# Reading a DnaJ binding site through side-chain substitutions

A tryptophan on a target helix, right beside a phenylalanine, is the landmark of this site on DnaJ, a molecular chaperone from Gammaproteobacteria. Facing it is a helical minibinder of 90 residues. All structures and binding effects here are computed, and only experiments could confirm them.

Target sequence, possibly one domain: MMDSTASLNRTGETNDSALEALVGRIMDACEALLRTHPEGMSELVMLRTLQGEPWYLFGTIDFSSPAALYPVHFLLFHSLYRQRERLAAESGETIDINALNIRIRPAYNAGQQEAGQHDALHAFYRDLSNHDLGESTINRMLDDFWQGITRPADDELAQACHTLAIDTPPADLATARQAFRRLAMRHHPDRGGSNEQLQALNRAMATVRHHFRGHP

Starting binder: MTEKLQELREEMSLSLVSLAVDLAVVKNGGESVFEYFRENFEEFEEFAEENGIPADVMDAAFRILVNSEDLQEALEKLSDLLDELEEEEQ

This is the structural model for those sequences.
């Protein structure tokens, strides 16, 4: 009948209650901070400010490890999305939530903009269980993102080459640049072209540059 | 300028995590992941210009990001670039 180390209580229940209390403190702190900075602030500035007096949130943040950054990032954004809901209900305000600028503003058509993307990101961050994604899942998300930025898909390259009126695959970056300059001059708004067509040329050129990995 | 360069590195790290979540969650309807990244990087270029970071530094940072095999490698190379610039300014 020796006392084994006492069987731990259901830490999941304890962790859930503590995490919800922490979220409540973050939500209140975020509103207090954003109300004193109507121009907004970046995620980094917000995190650094919340680490200090009077809030003392988040502890030390490890910026050298993407897997260590994820739970901090998620917890802040979860709290911001919940605070956005609360502000909409209480005062007709919203929060623009972007890593480089977070700010409170009056809501004119809140919830109507970019409905598809907005709805999915809101659902993801609103679900607190996504805070506890395992390291292998986080690393897979990062790897999938990285594959997408380092090589365009074959159909993206073909579409870009079609837009530039050059062969697929393109012979070299210089050929693509020459085609771009000729088409951009012909379709420039100063000569009666459209911004839409010029933007399409810019996107096509960016895709070809991506294929050649941004030659130095 | 040293503190601003470190701030930029940390801002980029957080934003890249955000973009990776964006990709994993949203499936942007046929737009390329590269276009998503490029638009976000243009915001970094605007931020850097407002804070006095030279455009050729941002050009080097862009090339590091698009030529790295994964995020960890990209962050390590970006940190090395910024450390070299700090040493040159001293």
């Amino acid at each position: 009948m020796m006392d084994s180390t006492a069987s731990l209580n259901r830490t999941g229940e304890t962790n859930d209650s503590a995490l919800e209390a922490l979220v409540g403190r973050i939500m209140d702190a975020c509103e207090a901070l954003l109300r004193t900075h109507p121009e907004g602030m970046s995620e980094l500035v917000m995190l650094r400010t919340l680490q200090g007096e009077p809030w003392y949130l988040f502890g030390t943040i490890d910026f050298s490890s993407p897997a260590a950054l994820y739970p901090v990032h998620f917890l802040l954004f979860h709290s911001l999305y919940r605070q956005r809901e609360r502000l909409a209900a209480e005062s007709g305000e919203t929060i623009d939530i972007n890593a480089l600028n977070i700010r409170i503003r009056p809501a004119y058509n809140a919830g109507q903009q970019e409905a598809g993307q907005h709805d999915a990101l809101h659902a993801f961050y609103r679900d607190l269980s996504n805070h506890d994604l395992g390291e292998s899942t986080i690393n897979r998300m990062l790897d999938d993102f990285w594959q997408g930025i380092t090589r365009p898909a074959d159909d993206e390259l073909a579409q870009a080459c079609h837009t530039l009126a050059i062969d697929t695959p393109p012979a070299d970056l210089a050929t693509a640049r020459q085609a771009f300059r000729r088409l951009a001059m012909r379709h420039h708004p100063d000569r009666g072209g459209s911004n839409e067509q010029l933007q399409a040329l810019n996107r096509a050129m960016a895709t070809v540059r991506h294929h050649f990995r941004g030659h130095p | 300028m040293t503190e601003k360069l470190q701030e930029l590195r940390e801002e980029m790290s957080l934003s890249l995590v955000s973009l990776a979540v964006d990709l994993a969650v949203v499936k942007n309807g046929g737009e390329s992941v590269f276009e998503y990244f490029r638009e976000n990087f243009e915001e970094f270029e605007e931020f850097a210009e407002e804070n006095g970071i030279p455009a050729d530094v941002m050009d080097a940072a862009f090339r590091i990001l698009v030529n790295s095999e994964d995020l960890q490698e990209a962050l390590e190379k970006l940190s090395d670039l910024l450390d070299e610039l700090e040493e040159e300014e001293q």

Each candidate carries substitutions in the binder and is compared with the reference, the best design so far.

## A20E and F34I

Do A20E and F34I together strengthen the binder's hold? No, predicted binding is far weaker. In the reference, binder Ala20 rests against target Phe145, and binder Phe34 against target Ile149. The candidate cannot be placed reliably on the target. A charged glutamate may suit that hydrophobic face poorly, but the two effects cannot be separated.

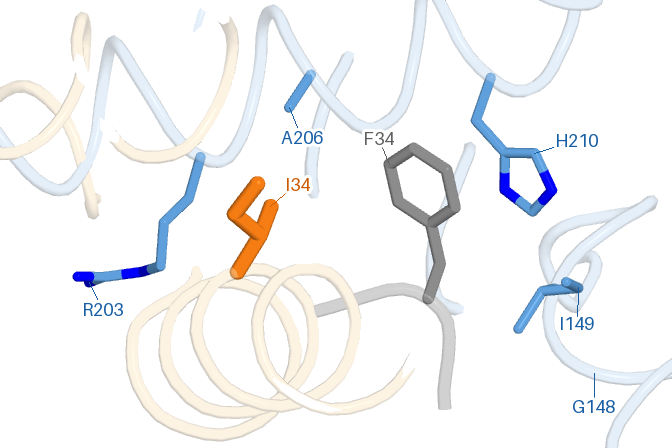
F34I near target Ile149 and His210, with the candidate overlaid on the earlier pose (old side chain gray, new orange, target residues blue). Only one of the repeated predictions is pictured each time, with dashes for its possible hydrogen bonds; some don't hold up in repeat predictions, and the text doesn't count them.

## F34Y

Against the reference, does F34Y improve binding? No, predicted binding is on a par. Tyrosine adds a hydroxyl to this ring on the binder's second helix and no longer holds target Ile149, suggesting that this contact is dispensable.

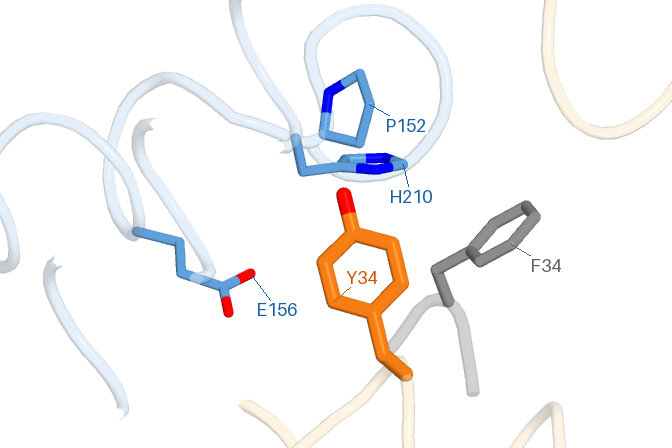
F34Y near target Pro152, Glu156 and His210, with the old binder overlaid on the new pose.

## R9F

How does R9F affect binding? Predicted binding improves. Neither arginine nor phenylalanine at this first-helix position touches the target consistently. Elsewhere, binder Ser68 gains packing against target Trp146, and binder Leu75 against target Ser64, so the benefit may be indirect. This candidate becomes the reference.

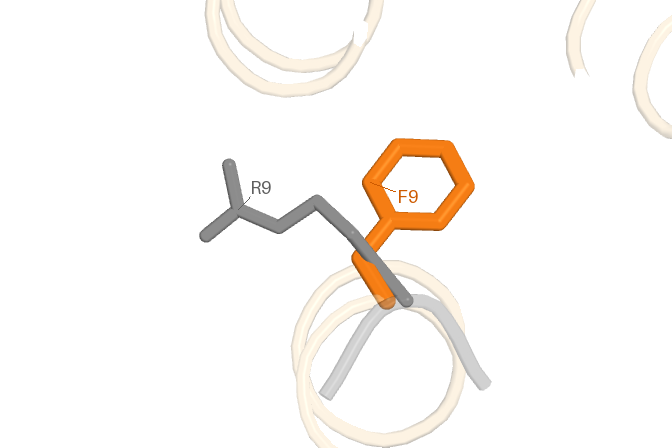
R9F, with no target residue close enough to draw.

## L71I and A74S

Do L71I and A74S tighten the grip? No, modelled binding gets far weaker. On the binder's fourth helix, Leu71 nestles against target Pro66, Leu142 and Trp146, and Ala74 also meets Trp146. With the substitutions, no dependable pose emerges. Isoleucine branches closer to the backbone and serine adds polarity, so either or both could disturb this nonpolar fit.

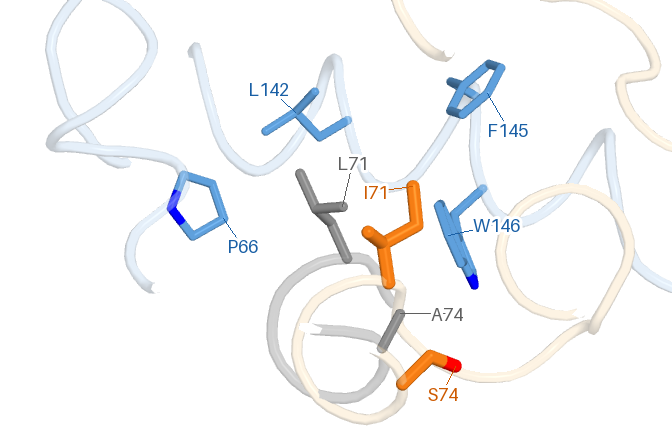
L71I and A74S near target Pro66, Leu142 and Trp146, with the candidate overlaid on the earlier pose.

## A74W

Does the A74W candidate bind better than the reference? No, predicted binding declines sharply. Like alanine, the tryptophan touches target Trp146. Hydrogen bonds even appear from binder Ser32 to target Glu156 and from the backbone of binder Glu69 to Trp146. These contacts do not explain the loss, though so large a ring may crowd a spot suited to a methyl group.

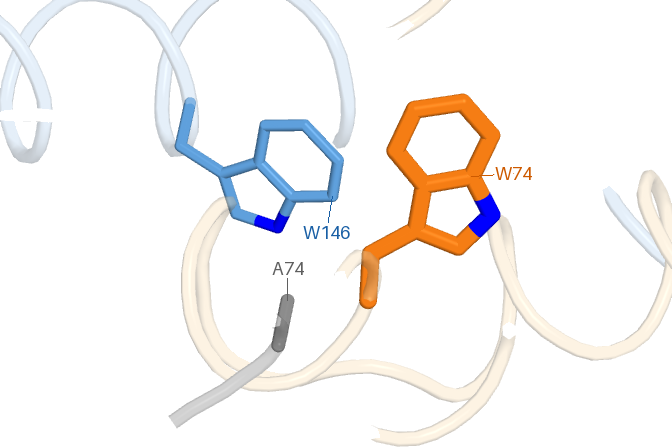
A74W beside target Trp146.

## L14F

What does L14F do to binding? Predicted binding is essentially unchanged. Leu14, on the binder's first helix, sits against target Glu43, Leu44, Leu47 and Phe63. Phenylalanine keeps these and reaches Ile61, Leu69, Val72 and His73, while binder Leu75 loses target Ser64. The pocket apparently accepts either hydrophobic side chain without rewarding extra bulk, so leucine stays.

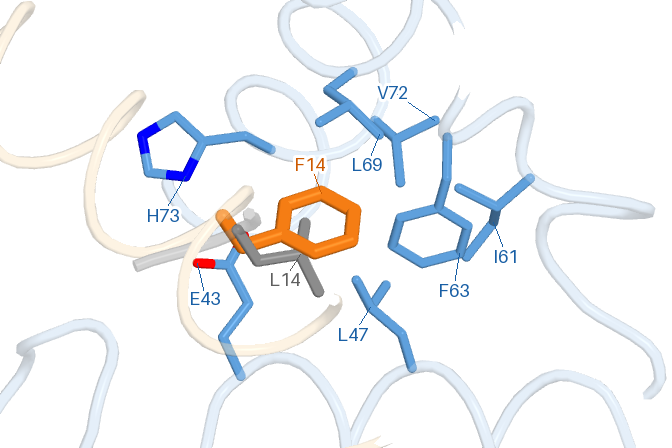
L14F among target Leu47, Ile61, Phe63, Leu69, Val72 and His73.

## Y36R

Does Y36R strengthen the binder's hold? Yes, binding is predicted to be stronger. Neither side chain at this second-helix position makes lasting contact with the target, so contacts leave the gain unexplained. Arginine generally suits an exposed helix surface, which might help the binder itself. The new reference carries R9F and Y36R.

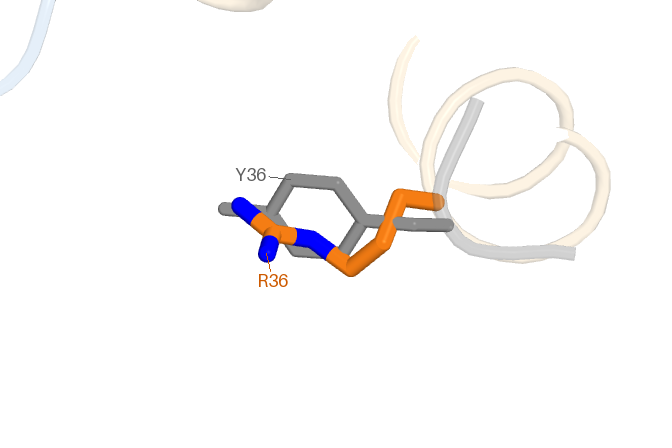
Y36R, with no target residue within drawing range.

## S18D

Is binding improved over the reference with S18D? No, the prediction is on a par. Ser18, on the binder's first helix, only grazes target Glu43, His73, Phe77 and Ala99. Aspartate settles against His73 and Ala99 but brings its negative charge near Glu43, and binder Leu14 loses target Phe63. Packing and repulsion may roughly cancel. Serine stays.

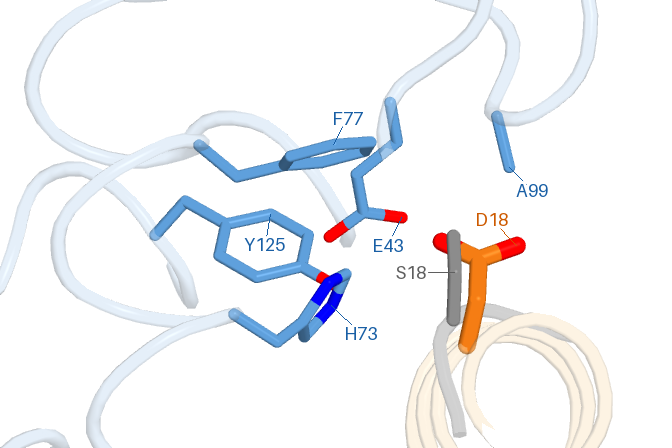
S18D near target Glu43, His73, Phe77 and Ala99.

## L19E

What is the effect of L19E? Expected binding is about the same. Leucine and glutamate both lie against target Phe145 from the binder's first helix. The position probably sits at the rim of the interface, where glutamate's carbons can touch the ring while its charge stays in water. The reference is kept.

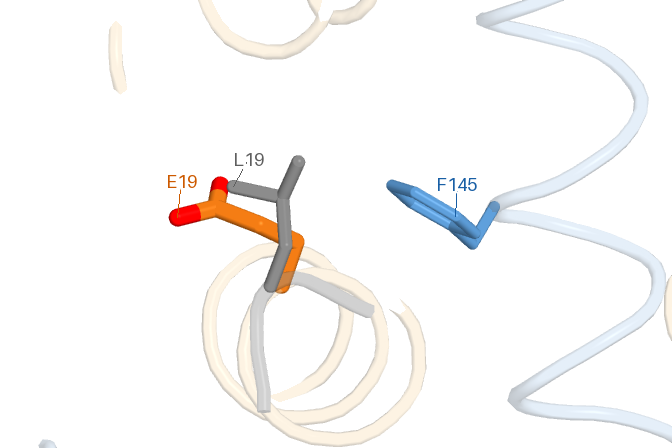
L19E beside target Phe145.

## V21R

Does V21R make the binder hold on more firmly? No, predicted binding is far weaker. Val21 on the binder's first helix fits among target Tyr70, Phe124, Tyr125 and Met141, whereas arginine retains only Tyr70. Binder Ala24, Val25 and Phe34 also lose target Met141, Ala120 and His210, respectively. A long, charged side chain seems unable to occupy this aromatic pocket without unsettling its surroundings.

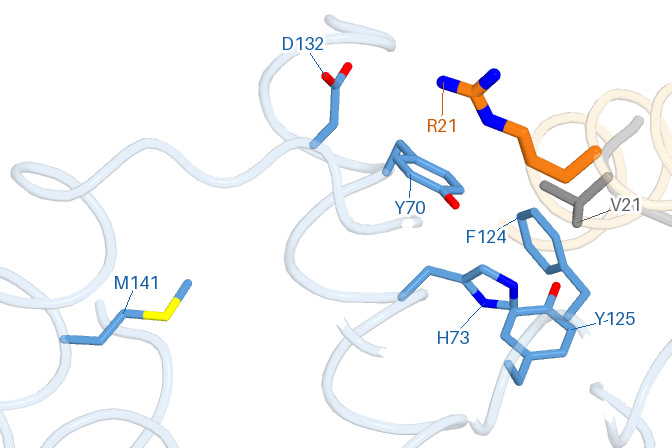
V21R among target Tyr70, Phe124, Tyr125 and Met141.

## D22N

Compared with the reference, does D22N bind better? No, modelled binding is level. Asp22 on the binder's first helix just brushes target Leu121, and the similarly sized, neutral asparagine sits more fully against it. The charge seems to matter little here, and aspartate stays.

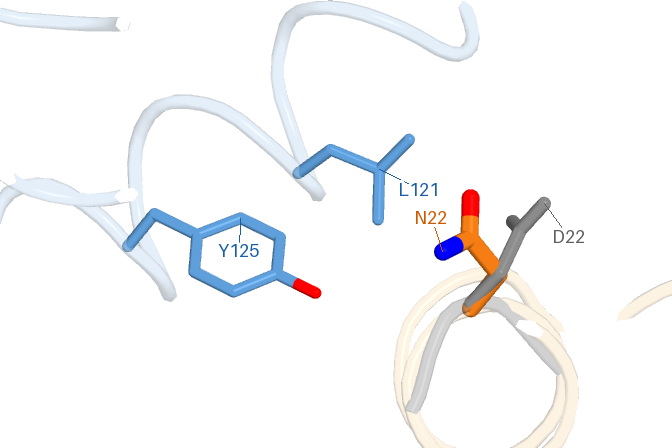
D22N near target Leu121 and Tyr125.

## L19T and L23M

How does binding respond to L19T and L23M? Predicted binding improves. Both positions, a turn apart on the binder's first helix, touch target Phe145 before and after, while binder Leu14 loses target Phe63. A compact threonine and a flexible methionine may fit around the ring better, though neither can be credited alone. Both join the reference.

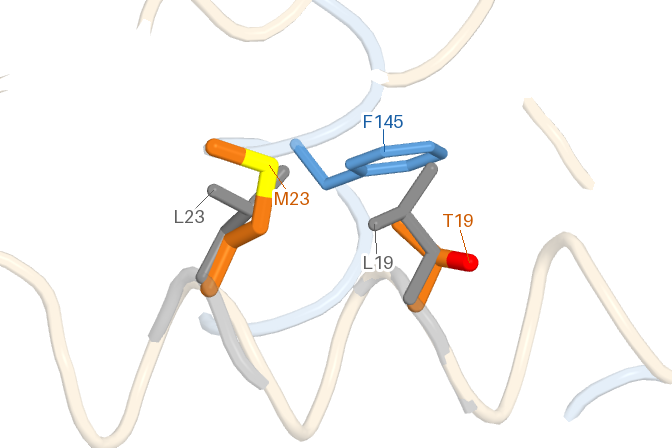
L19T and L23M beside target Phe145.

## S15A and S18D

Do S15A and S18D strengthen binding? No, it is predicted to weaken. Binder position 15 has no stable target contact as serine or alanine. Binder Ser18 now rests on target His73, and aspartate adds Ala99 but again approaches Glu43, a possible source of repulsion. Binder Leu14 regains target Phe63, and the backbone of binder Glu69 hydrogen-bonds to target Trp146, without offsetting the loss.

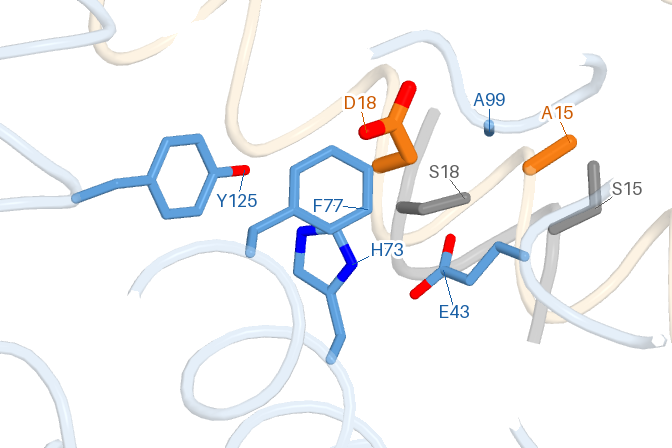
S15A and S18D, with target Glu43, His73, Phe77 and Ala99.

## S18D on the updated reference

Does S18D alone improve on this reference? No, predicted binding declines, so the loss does not require S15A. Aspartate again meets target His73 and Ala99 close to Glu43, while binder Val33 and Phe34 pick up target Ile149 and Pro152, respectively. The same substitution makes little difference on the earlier reference. Perhaps, with serine already against His73, aspartate now has less to offer in return for its repulsion.

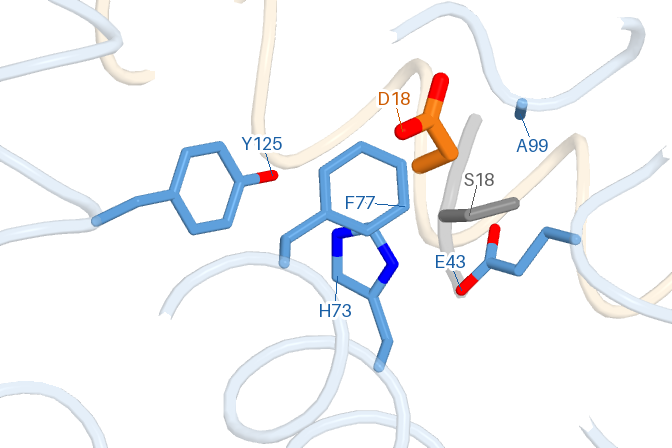
S18D near target Glu43, His73, Phe77 and Ala99.

## E35S

What does E35S mean for binding? Computed binding stays roughly where it is. Neither glutamate nor serine on the binder's second helix engages the target steadily, which fits the lack of effect. Glutamate stays.

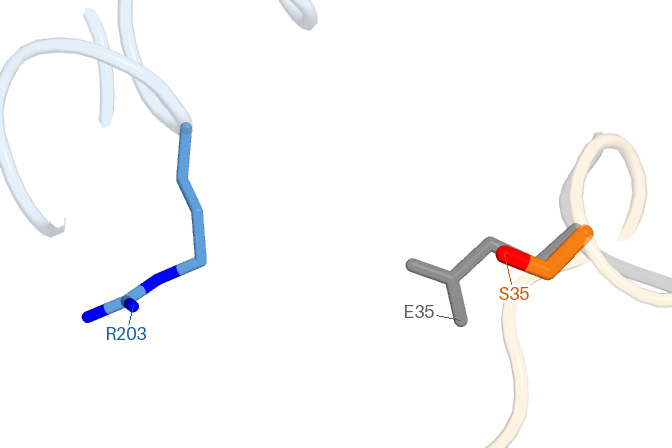
E35S near target Arg203.

## What this target wants from a binder

The best design carries R9F, L19T, L23M and Y36R. It has a confidently modelled interface and is predicted to bind far better than the starting binder.

Its sequence: MTEKLQELFEEMSLSLVSTAVDMAVVKNGGESVFERFRENFEEFEEFAEENGIPADVMDAAFRILVNSEDLQEALEKLSDLLDELEEEEQ

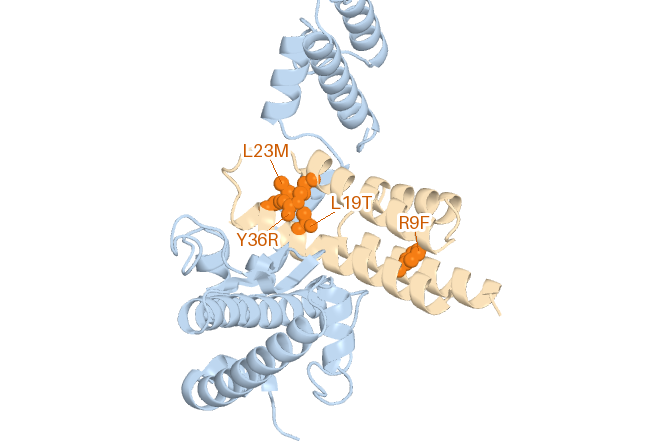
The whole complex, with the target pale blue, the binder pale orange and side chains that differ from the start as orange spheres.

The predictions favor compact, nonpolar side chains at the heart of the interface. Binder Val21 fills the pocket of target Tyr70, Phe124, Tyr125 and Met141, while binder Leu71 and Ala74 meet target Trp146. Binder Thr19, Ala20 and Met23 surround target Phe145, and binder position 14 takes leucine or phenylalanine against target Leu44 and Leu47. Salt bridges from binder Glu10 to target Arg48 and binder Lys27 to target Asp144 complete the model, though neither is tested by substitution.

On the binder, the predictions argue against arginine at 21, tryptophan at 74 and aspartate at 18, near target Glu43. The pairs A20E with F34I and L71I with A74S are also best avoided. Additional contacts do not reliably improve predicted binding, while Phe9 and Arg36 show that binder positions without steady target contact can still help.